The target is a DUF2750 domain-containing protein from Catenovulum.

Target sequence: MTNTSQIEYPFYQQVAKDLVLFTIMDEQGIPTPQGEDGQAAMPFWSSEEKALAFIQANSGYQNFKPYKIDYEVFKDKWFEGLVQDDLLVGLDWLDATENACVTEVEILVREVQNVIKSQPLKK

Starting nanobody, numbered sequentially along the chain: QVQLVESGGGLVQAGGSLRLSCAVSGRTDSIYAVGWFRQAPGKEREFVAGINTLTDRTYVADSAKGRFTISRDNAKNSVYLQMDSLKPEDTALYYCAASRSILGYIATSVESYNYWGQGTQVTVSS

Structure prediction before any mutation:
């Protein structure tokens, strides 16, 4: 029913608009669950509400809280670390199923930048 | 590409306090965690406390919980270990270490840290 383009592009559009994104954190830190191929992903949400919905819908995540990240801080500090650790990024996950949307952090930043560039030029 | 230099060690009486400093230089924007470890003669190097540089989350080992506090000063690229209520069993060579891993939790294993300082001696007399 839901495909990657129905999740990815709204994510990029919301982040480009609000210039913030969210992850989730507990006392141990930020989760990086592994997918079927064994490659880990760090999850991100385009809004606090979506991060909260994930927490509430998934047993095992109830002790987590949303953590807000300014998009410029994400580009300047988080980007390099995600690349260095070869982590994928999760986008607006609804539940912890096998159909969770993931991408490369380079693609996330490129697509958000593309949306930003098209908006300032078209007031 | 990262260098770590510890300072602030010395001789102190039991019940006293010391503040260790770790000056971090080089490519500091690639460091996502800084930890303090210690090693007494004849023992393995053990984790004491750590801080995540993205989130400022801290973790202190059970043996030091309530007595030691880790903090950092971004402007000086320095990490501090405030040690209060010192005991003779805290006597050790204290090392600062840094990790390139962005993982959101504080790793407590030696293998998780890529860069190490040379250590500063802390001696607590009774």
């Amino acid at each position: 029913m839901t495909n990657t383009s129905q999740i990815e592009y709204p994510f990029y559009q919301q982040v480009a608009k609000d210039l913030v994104l969210f992850t989730i954190m507990d006392e141990q830190g930020i989760p990086t669950p592994q997918g079927e191929d064994g490659q880990a992903a760090m999850p991100f949400w385009s809004s606090e509400e979506k991060a909260l919905a994930f927490i509430q819908a998934n047993s095992g995540y109830q002790n987590f809280k949303p953590y807000k990240i300014d998009y410029e801080v994400f580009k300047d500090k988080w980007f390099e670390g995600l690349v260095q650790d070869d982590l994928l990024v999760g986008l607006d996950w609804l539940d912890a199923t096998e159909n969770a949307c993931v991408t490369e952090v380079e693609i996330l930043v490129r697509e958000v930048q593309n949306v930003i560039k098209s908006q300032p030029l078209k007031k | 590409q990262v260098q770590l230099v510890e300072s602030g060690g010395g001789l102190v009486q039991a019940g006293g306090s010391l503040r260790l400093s770790c000056a971090v230089s080089g490519r500091t924007d690639s460091i996502y965690a800084v930890g303090w470890f210690r090693q007494a003669p004849g023992k393995e190097r053990e984790f004491v406390a750590g801080i995540n540089t993205l989130t400022d989350r801290t973790y202190v080992a059970d043996s030091a919980k309530g007595r030691f506090t880790i903090s950092r000063d971004n402007a000086k690229n320095s990490v501090y270990l405030q040690m209060d209520s010192l005991k003779p069993e805290d006597t050790a060579l204290y090392y600062c270490a840094a990790s390139r891993s962005i993982l959101g939790y504080i790793a407590t294993s030696v293998e998780s840290y890529n860069y190490w300082g040379q250590g500063t001696q802390v001696t607590v007399s009774s």

All structures and binding effects described here are computed rather than measured.

The first mutant changes the binder's Tyr32 to His in CDR1, Leu54 to Ile in CDR2 and Gly104 to Tyr in CDR3. Tyr32 hydrogen-bonds to the target backbone at Lys77 and Gly81, Leu54 rests against target Lys77 and Trp78, and Gly104 grazes the target loop from Gln28 to Ile30. The mutant is predicted to be a far poorer binder than the starting design, which remains the template. It has no reliable modelled position on the target, so the loss cannot be traced to any one mutation.

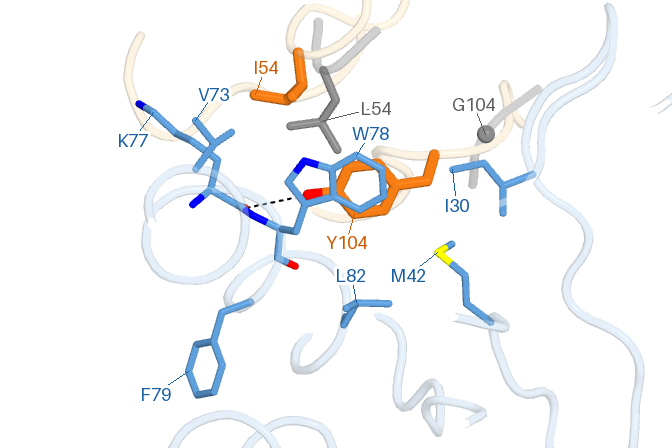
Binder mutations Gly104 to Tyr and Leu54 to Ile, with old side chains in gray, new ones in orange, and target residues including Ile30, Lys77 and Trp78 in blue. Here and below, any dashes link polar atoms that lie close in one sampled model; the text goes by what most predictions agree on, which may be fewer bonds.

Arg57 to Ala shortens a CDR2 residue that lies against target Met25 and hydrogen-bonds to the backbone of target Asp26. In silico, the mutation should raise affinity for the target. Alanine keeps only a light contact with Met25, so new contacts do not explain the gain. Perhaps fitting a long, charged side chain here costs more than its interactions return. The template now carries Ala57.

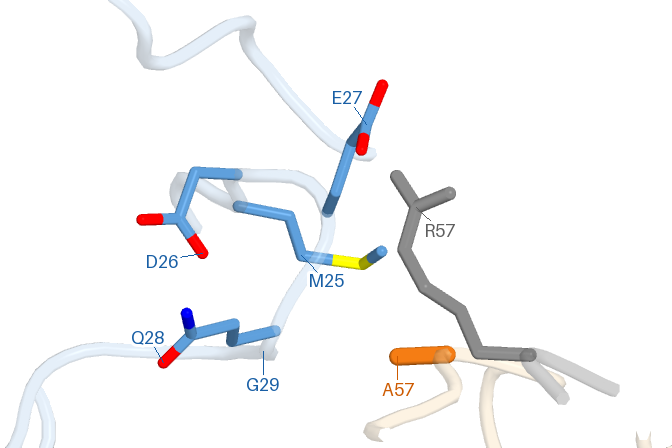
Binder Arg57 to Ala beside target residues Met25 through Gly29.

Ser101 to Leu and Tyr105 to Ile alter two CDR3 residues with light contacts, the serine to target Asp85 and the tyrosine to target Gln28, Gly29 and Ile30. After these mutations, the binder is predicted to hold the target far more loosely than the template does. Leu101 packs against Asp85 and Ile105 against Gln28. Nonpolar side chains may be poor partners for these polar residues, although their effects are not separated.

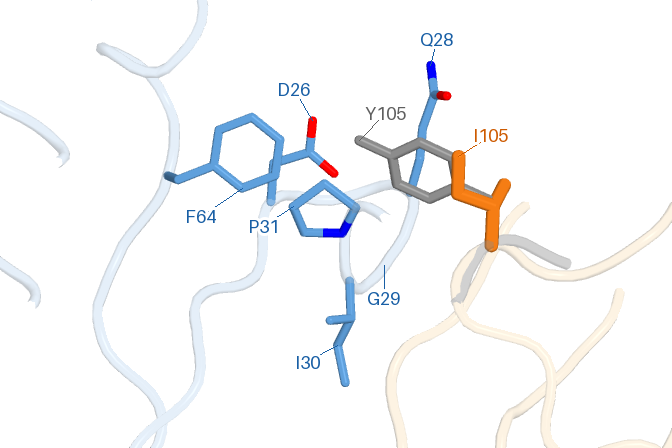
Binder Tyr105 to Ile near target Asp26, Gln28, Ile30 and Phe64.

The next mutant pairs Tyr32 to His with Arg100 to Leu in CDR3. Tyr32 bonds to the backbone of the target helix and sits against its Gly81, while Arg100 hydrogen-bonds to target Gln84. Predicted binding trails that of the template by a wide margin, and no dependable complex emerges. Histidine may be too short to reach the backbone as the tyrosine hydroxyl does, and the leucine side chain cannot form hydrogen bonds. Either could contribute.

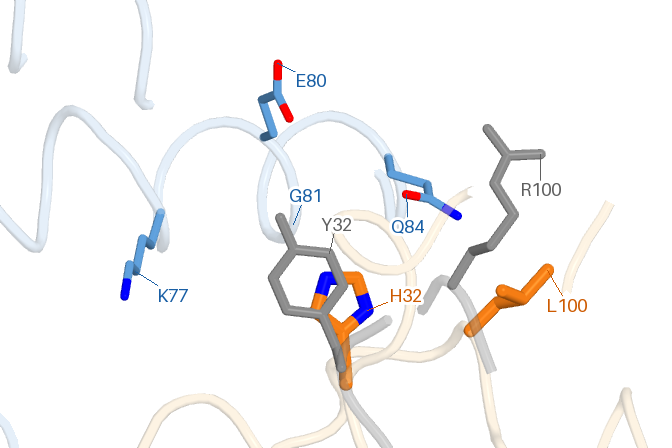
Binder Tyr32 to His and Arg100 to Leu with target Lys77, Glu80, Gly81 and Gln84.

Asp29 to Ser in CDR1 comes with Tyr59 to Val in CDR2. Asp29 has no consistent partner on the target, whereas Tyr59 leans on target Gln28. In this mutant, the binder's predicted hold is stronger. Val59 still meets Gln28 and Ser29 makes no lasting contact, so the contacts offer little explanation. One possibility is relief of charge repulsion, since Asp29 lies near target Glu80 in the starting design. Both mutations enter the template.

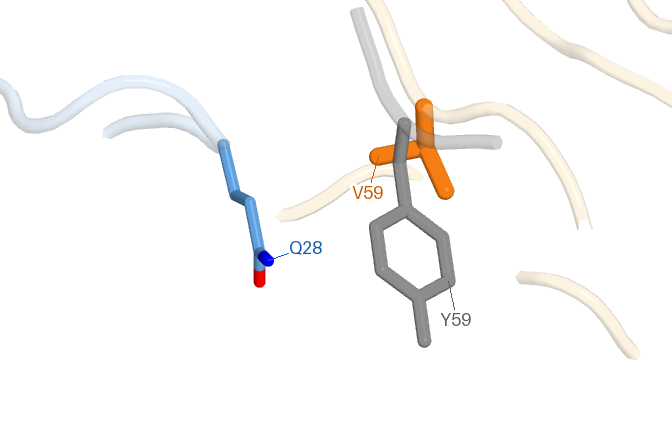
Binder Tyr59 to Val next to target Gln28.

Thr55 to Ile changes a CDR2 residue nestled against target Met25, Tyr67 and Trp78. The mutant is predicted to be on par with the template. Isoleucine keeps these partners and also reaches target Gly29 and Ile30, while binder Tyr105 gains packing against target Asp26. The site apparently has room for a larger branched side chain, but added contact need not improve predicted binding. The template retains Thr55.

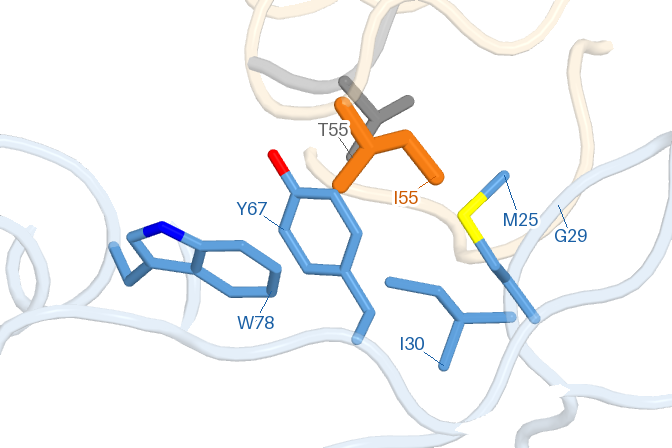
Binder Thr55 to Ile among target Met25, Gly29, Ile30, Tyr67 and Trp78.

Arg27 to His, Arg100 to Asn and Tyr105 to Met are made together. Arg27 in CDR1 forms a salt bridge with target Glu80, and Arg100 both packs against and hydrogen-bonds to target Gln84. In the current template, Tyr105 hydrogen-bonds to target Asp26 and covers the loop from Gln28 to Pro31. In silico, these mutations should lower affinity. The salt bridge disappears, Asn100 keeps only the bond made by its backbone, and Met105 packs against Gln28 alone, which binder Val59 no longer holds. The loss of several polar interactions plausibly accounts for the decline.

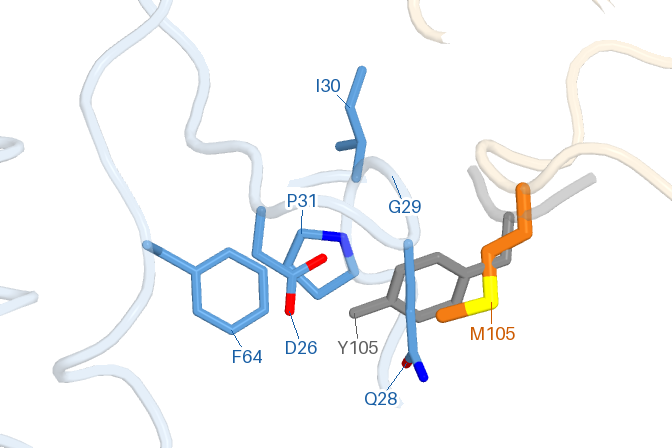
Binder Tyr105 to Met with target Asp26, Gln28 through Pro31, and Phe64.

Another mutant combines Thr58 to Lys and Val59 to Asp in CDR2 with Gly104 to Leu. Thr58 brushes target Glu27 and Gln28, Val59 rests on Gln28, and Gly104 shares a backbone-to-backbone hydrogen bond with target Ile30. The binder is expected to hold on far more loosely than the template does. Lys58 and Asp59 find no stable partners, and Leu104 presses on target Ile30 and Met42 without the backbone bond. Elsewhere, binder Thr55 loses target Trp78, although binder Ser101 gains a hydrogen bond to target Asp85. The leucine may shift CDR3, and aspartate may be unwelcome near an already acidic target loop.

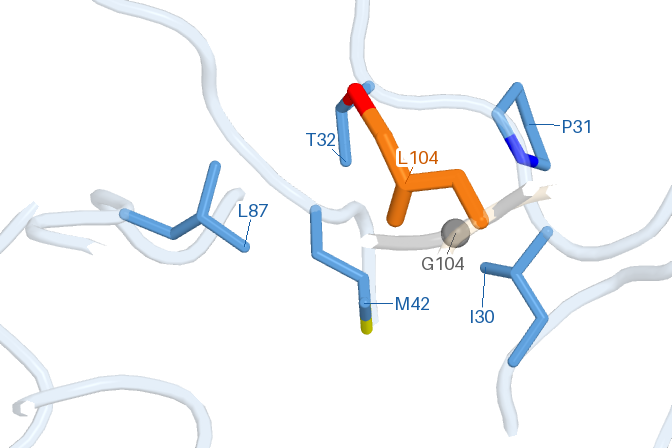
Binder Gly104 to Leu near target Ile30, Pro31, Thr32, Met42 and Leu87.

Thr53 to Trp and Ala57 to Ser in CDR2 accompany Tyr113 to Met in CDR3. Neither Thr53 nor Tyr113 consistently meets the target, and Ala57 only skims target Met25 and Glu27 through Gly29. Computed binding falls short of the template's. Trp53 and Met113 remain unengaged, Ser57 just reaches Met25, and binder Val59 loses its packing against target Gln28. These small contact changes leave the cause unclear, though an indirect effect on loop shape is possible.

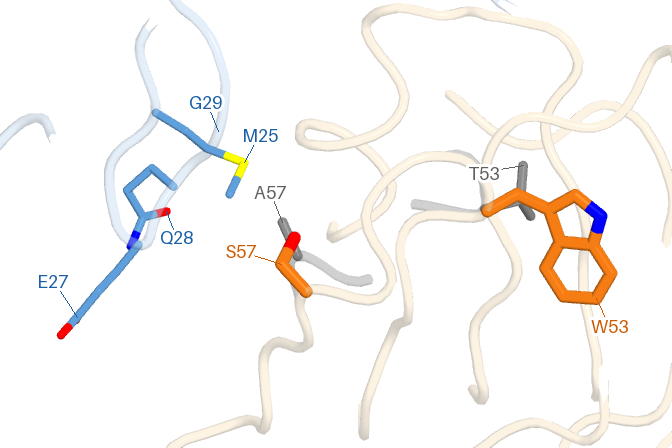
Binder Ala57 to Ser and Thr53 to Trp with target Met25, Glu27, Gln28 and Gly29.

Tyr32 to His and Tyr105 to Val replace tyrosines that face different parts of the target. The former bonds to the helix backbone at Lys77 and Gly81, and the latter bonds to Asp26 and lies along the adjoining loop. In this mutant, the predicted hold is much weaker, and the binder settles into no convincing position. Disturbing both attachments at once probably removes too much support, but the share due to each is unknown.

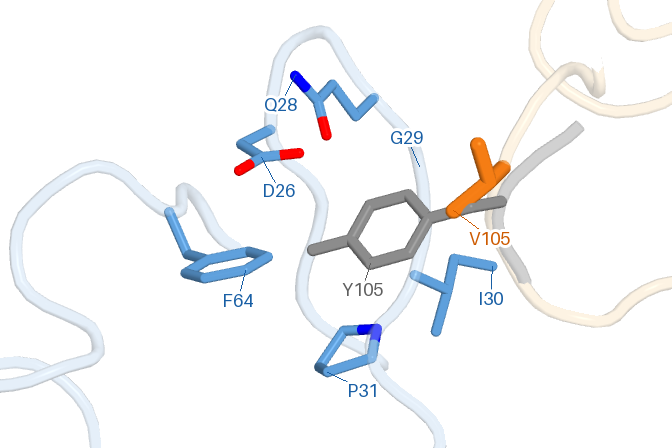
Binder Tyr105 to Val near target Asp26, Gln28, Gly29, Ile30 and Pro31.

Ile102 to Ala trims a CDR3 side chain that fits against target Trp78, Gly81, Leu82 and Asp85, while its backbone hydrogen-bonds to Asp85. In silico, this mutation should lower affinity sharply. Only a faint contact with Asp85 survives. Because the mutation is made alone, it points to Ile102 as an anchor, probably one that covers a nonpolar patch of the helix beyond the reach of a methyl group.

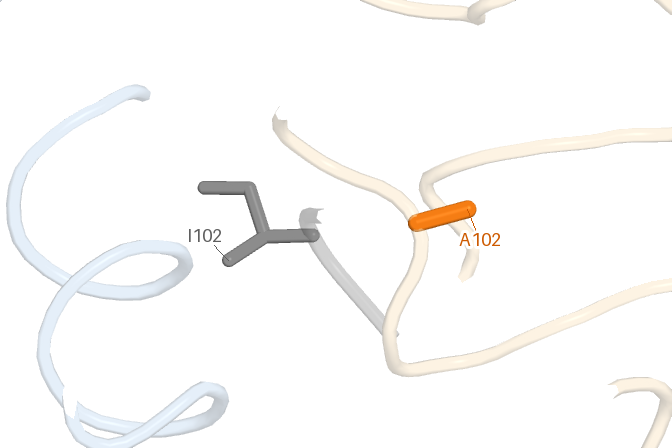
Binder Ile102 to Ala, with the old binder superimposed on the new pose.

Leu54 to Phe, Thr55 to Leu and Ile102 to Trp enlarge residues that all touch target Trp78. On the target, Leu54 also meets Lys77, Thr55 meets Met25 and Tyr67, and Ile102 meets Gly81, Leu82 and Asp85. The result is predicted to be a much poorer binder than the template, with no trustworthy bound arrangement. Crowding around Trp78 is a reasonable inference, since nonpolar side chains help only when their shapes fit.

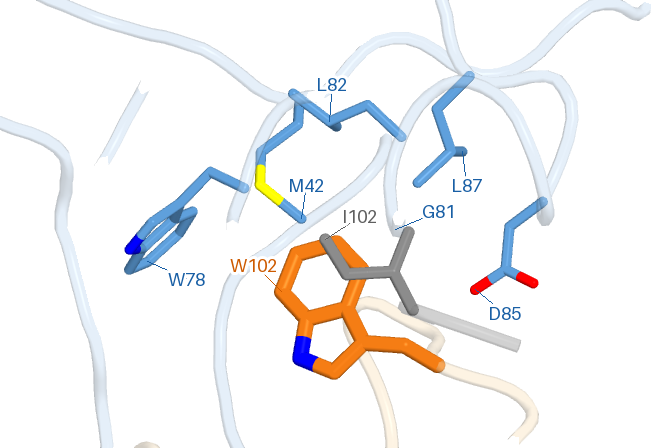
Binder Ile102 to Trp among target Met42, Trp78, Gly81, Leu82, Asp85 and Leu87.

Thr55 to Val is combined with Leu103 to Phe and Gly104 to Gln in CDR3. Thr55 sits against target Met25, Tyr67 and Trp78, Leu103 grazes target Asp85, and Gly104 bonds to the backbone of target Ile30. After these mutations, the modelled binder holds on more loosely than the template does. Val55 keeps its neighbors and adds Ile30. Gln104 preserves the backbone bond, packs against target Pro31 and Thr32, and hydrogen-bonds to the latter. However, Phe103 makes no persistent contact, and binder Ile102 loses Trp78. Unseating that anchor may outweigh the gains along the loop.

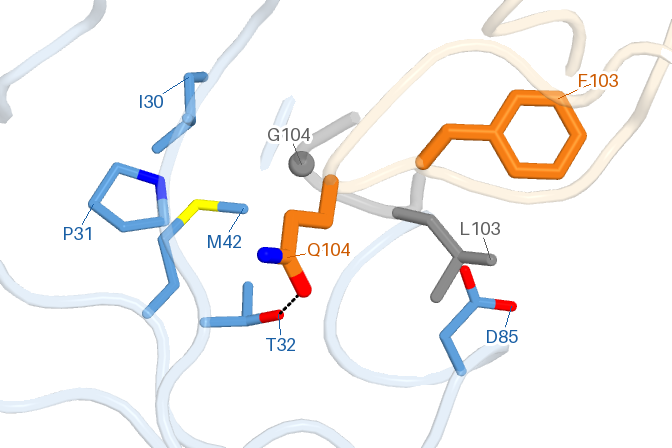
Binder Gly104 to Gln and Leu103 to Phe with target Ile30, Pro31, Thr32, Met42 and Asp85.

Leu54 to Phe, on its own, puts an aromatic ring where leucine meets target Lys77 and Trp78. Predicted binding falls far behind that of the template, and the complex is too uncertain for contacts to be assigned. This mutation is therefore enough to disrupt the modelled interface, possibly because a broad, rigid ring cannot fit the space that leucine occupies.

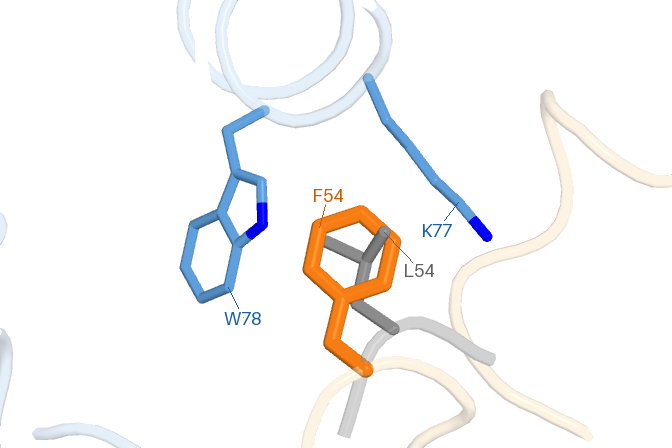
Binder Leu54 to Phe beside target Lys77 and Trp78.

Ile102 to Pro alters both the side chain that lies on the target helix and the backbone that bonds to target Asp85. In this mutant, the computed hold is far weaker, and no well-defined complex forms. Proline lacks a backbone amide hydrogen, restricts loop geometry and has less reach than isoleucine, so it probably sacrifices both the bond and the packing.

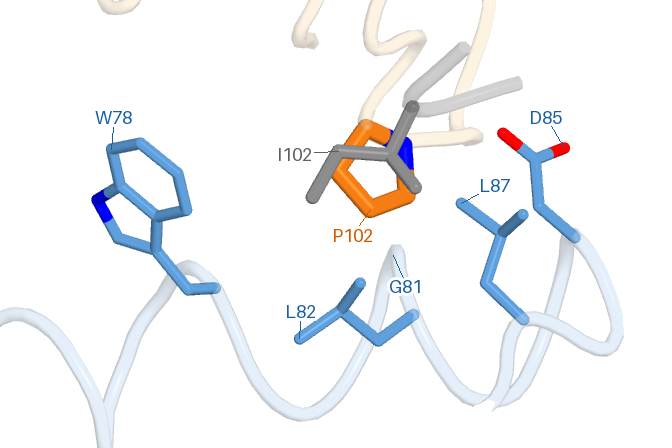
Binder Ile102 to Pro with target Trp78, Gly81, Leu82, Asp85 and Leu87.

Ser30 to Asn in CDR1 is made with Thr55 to Ile and Ala57 to Ser. Ser30 lightly touches target Glu80, Thr55 rests against target Met25, Tyr67 and Trp78, and Ala57 skims Met25 and the nearby target loop. The mutant is predicted to be a better binder than the template. Asn30 brushes target Glu80 and Gln84, Ile55 extends to target Gly29 and Ile30, and Ser57 packs against target Gln28 and hydrogen-bonds to its backbone. Binder Tyr105 also gains packing against target Asp26. Ile55 alone is neutral, and Ser57 makes no such bond in its earlier combination, so the mutations may cooperate, although a separate effect of Asn30 is not excluded. All three enter the template.

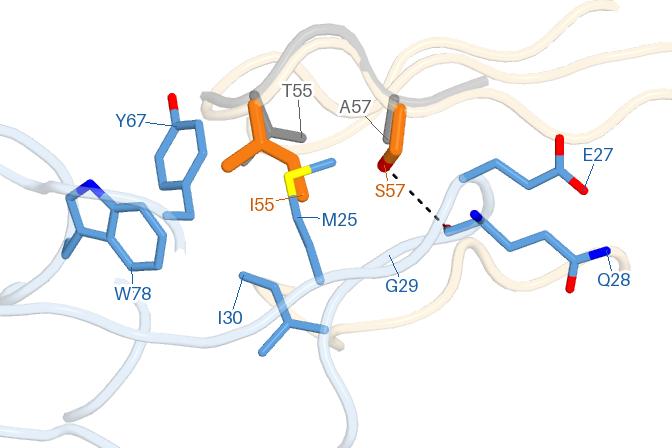
Binder Thr55 to Ile and Ala57 to Ser with target Met25, Glu27 through Ile30, Tyr67 and Trp78.

Leu54 to Phe is next joined by Thr58 to Ile and Tyr105 to Trp. Leu54 contacts target Lys77 and Trp78, and its backbone now bonds to target Tyr67. Thr58 grazes target Glu27 and Gln28, while Tyr105 bonds to target Asp26 and lies along Gln28 through Ile30. In silico, these mutations should greatly lower affinity. No reliable placement of the binder results. Phe54 could be sufficient cause, given its effect alone, so little can be concluded about Ile58 or Trp105.

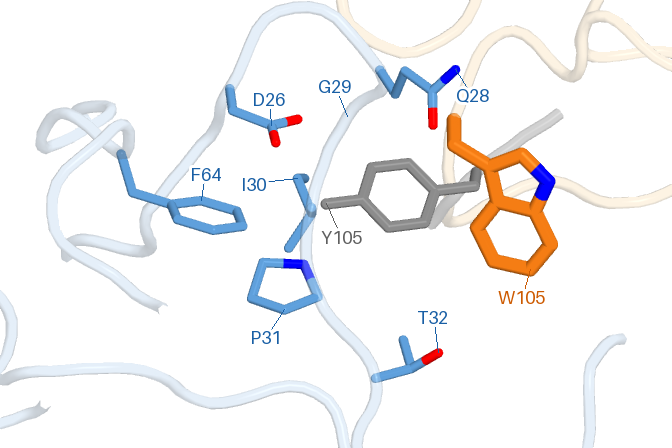
Binder Tyr105 to Trp near target Asp26, Gln28 through Thr32, and Phe64.

The best design overall carries Asp29 to Ser, Ser30 to Asn, Thr55 to Ile, Arg57 to Ser (by way of Ala) and Tyr59 to Val. It is predicted to bind far better than the starting nanobody, and its interface is modelled with confidence.

Final sequence: QVQLVESGGGLVQAGGSLRLSCAVSGRTSNIYAVGWFRQAPGKEREFVAGINTLIDSTVVADSAKGRFTISRDNAKNSVYLQMDSLKPEDTALYYCAASRSILGYIATSVESYNYWGQGTQVTVSS

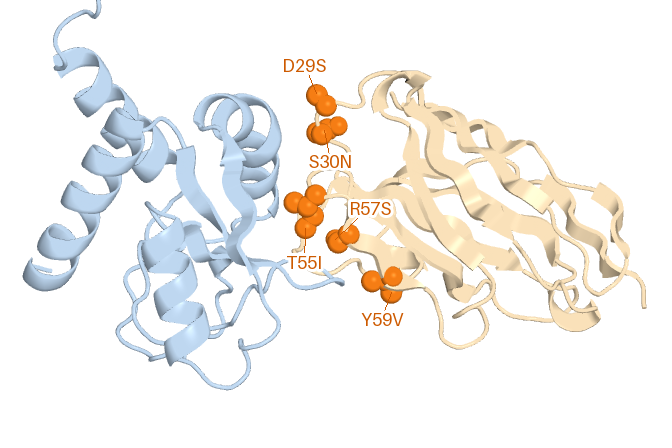
The whole final complex, with the target in pale blue, the binder in pale orange, and side chains that differ from the start as orange spheres.

The predictions favor a binder that engages both the target helix from Lys77 to Asp85 and the target loop from Asp26 to Pro31. Against the helix, the clearest preferences are for medium-sized aliphatic side chains, Leu54 and Ile102, which both meet target Trp78. Binder Tyr32 adds hydrogen bonds to the helix backbone, Arg27 pairs with target Glu80, and Arg100 bonds to target Gln84. Against the loop, binder Gly104 bonds to the backbone of Ile30, and Tyr105 supplies a ring for packing and a hydrogen bond to Asp26. Support for keeping these five residues comes only from combined mutations.

The favored CDR2 has a branched nonpolar residue at 55, a small residue at 57, and valine at 59 against target Gln28, accompanied in CDR1 by neutral polar residues at 29 and 30. The predictions argue most directly against phenylalanine at binder position 54 and alanine or proline at 102, and more tentatively against histidine at 32, bulk at 104 and replacing Tyr105. They also discourage gaining contacts at the edge of the site at the expense of the packing around target Trp78.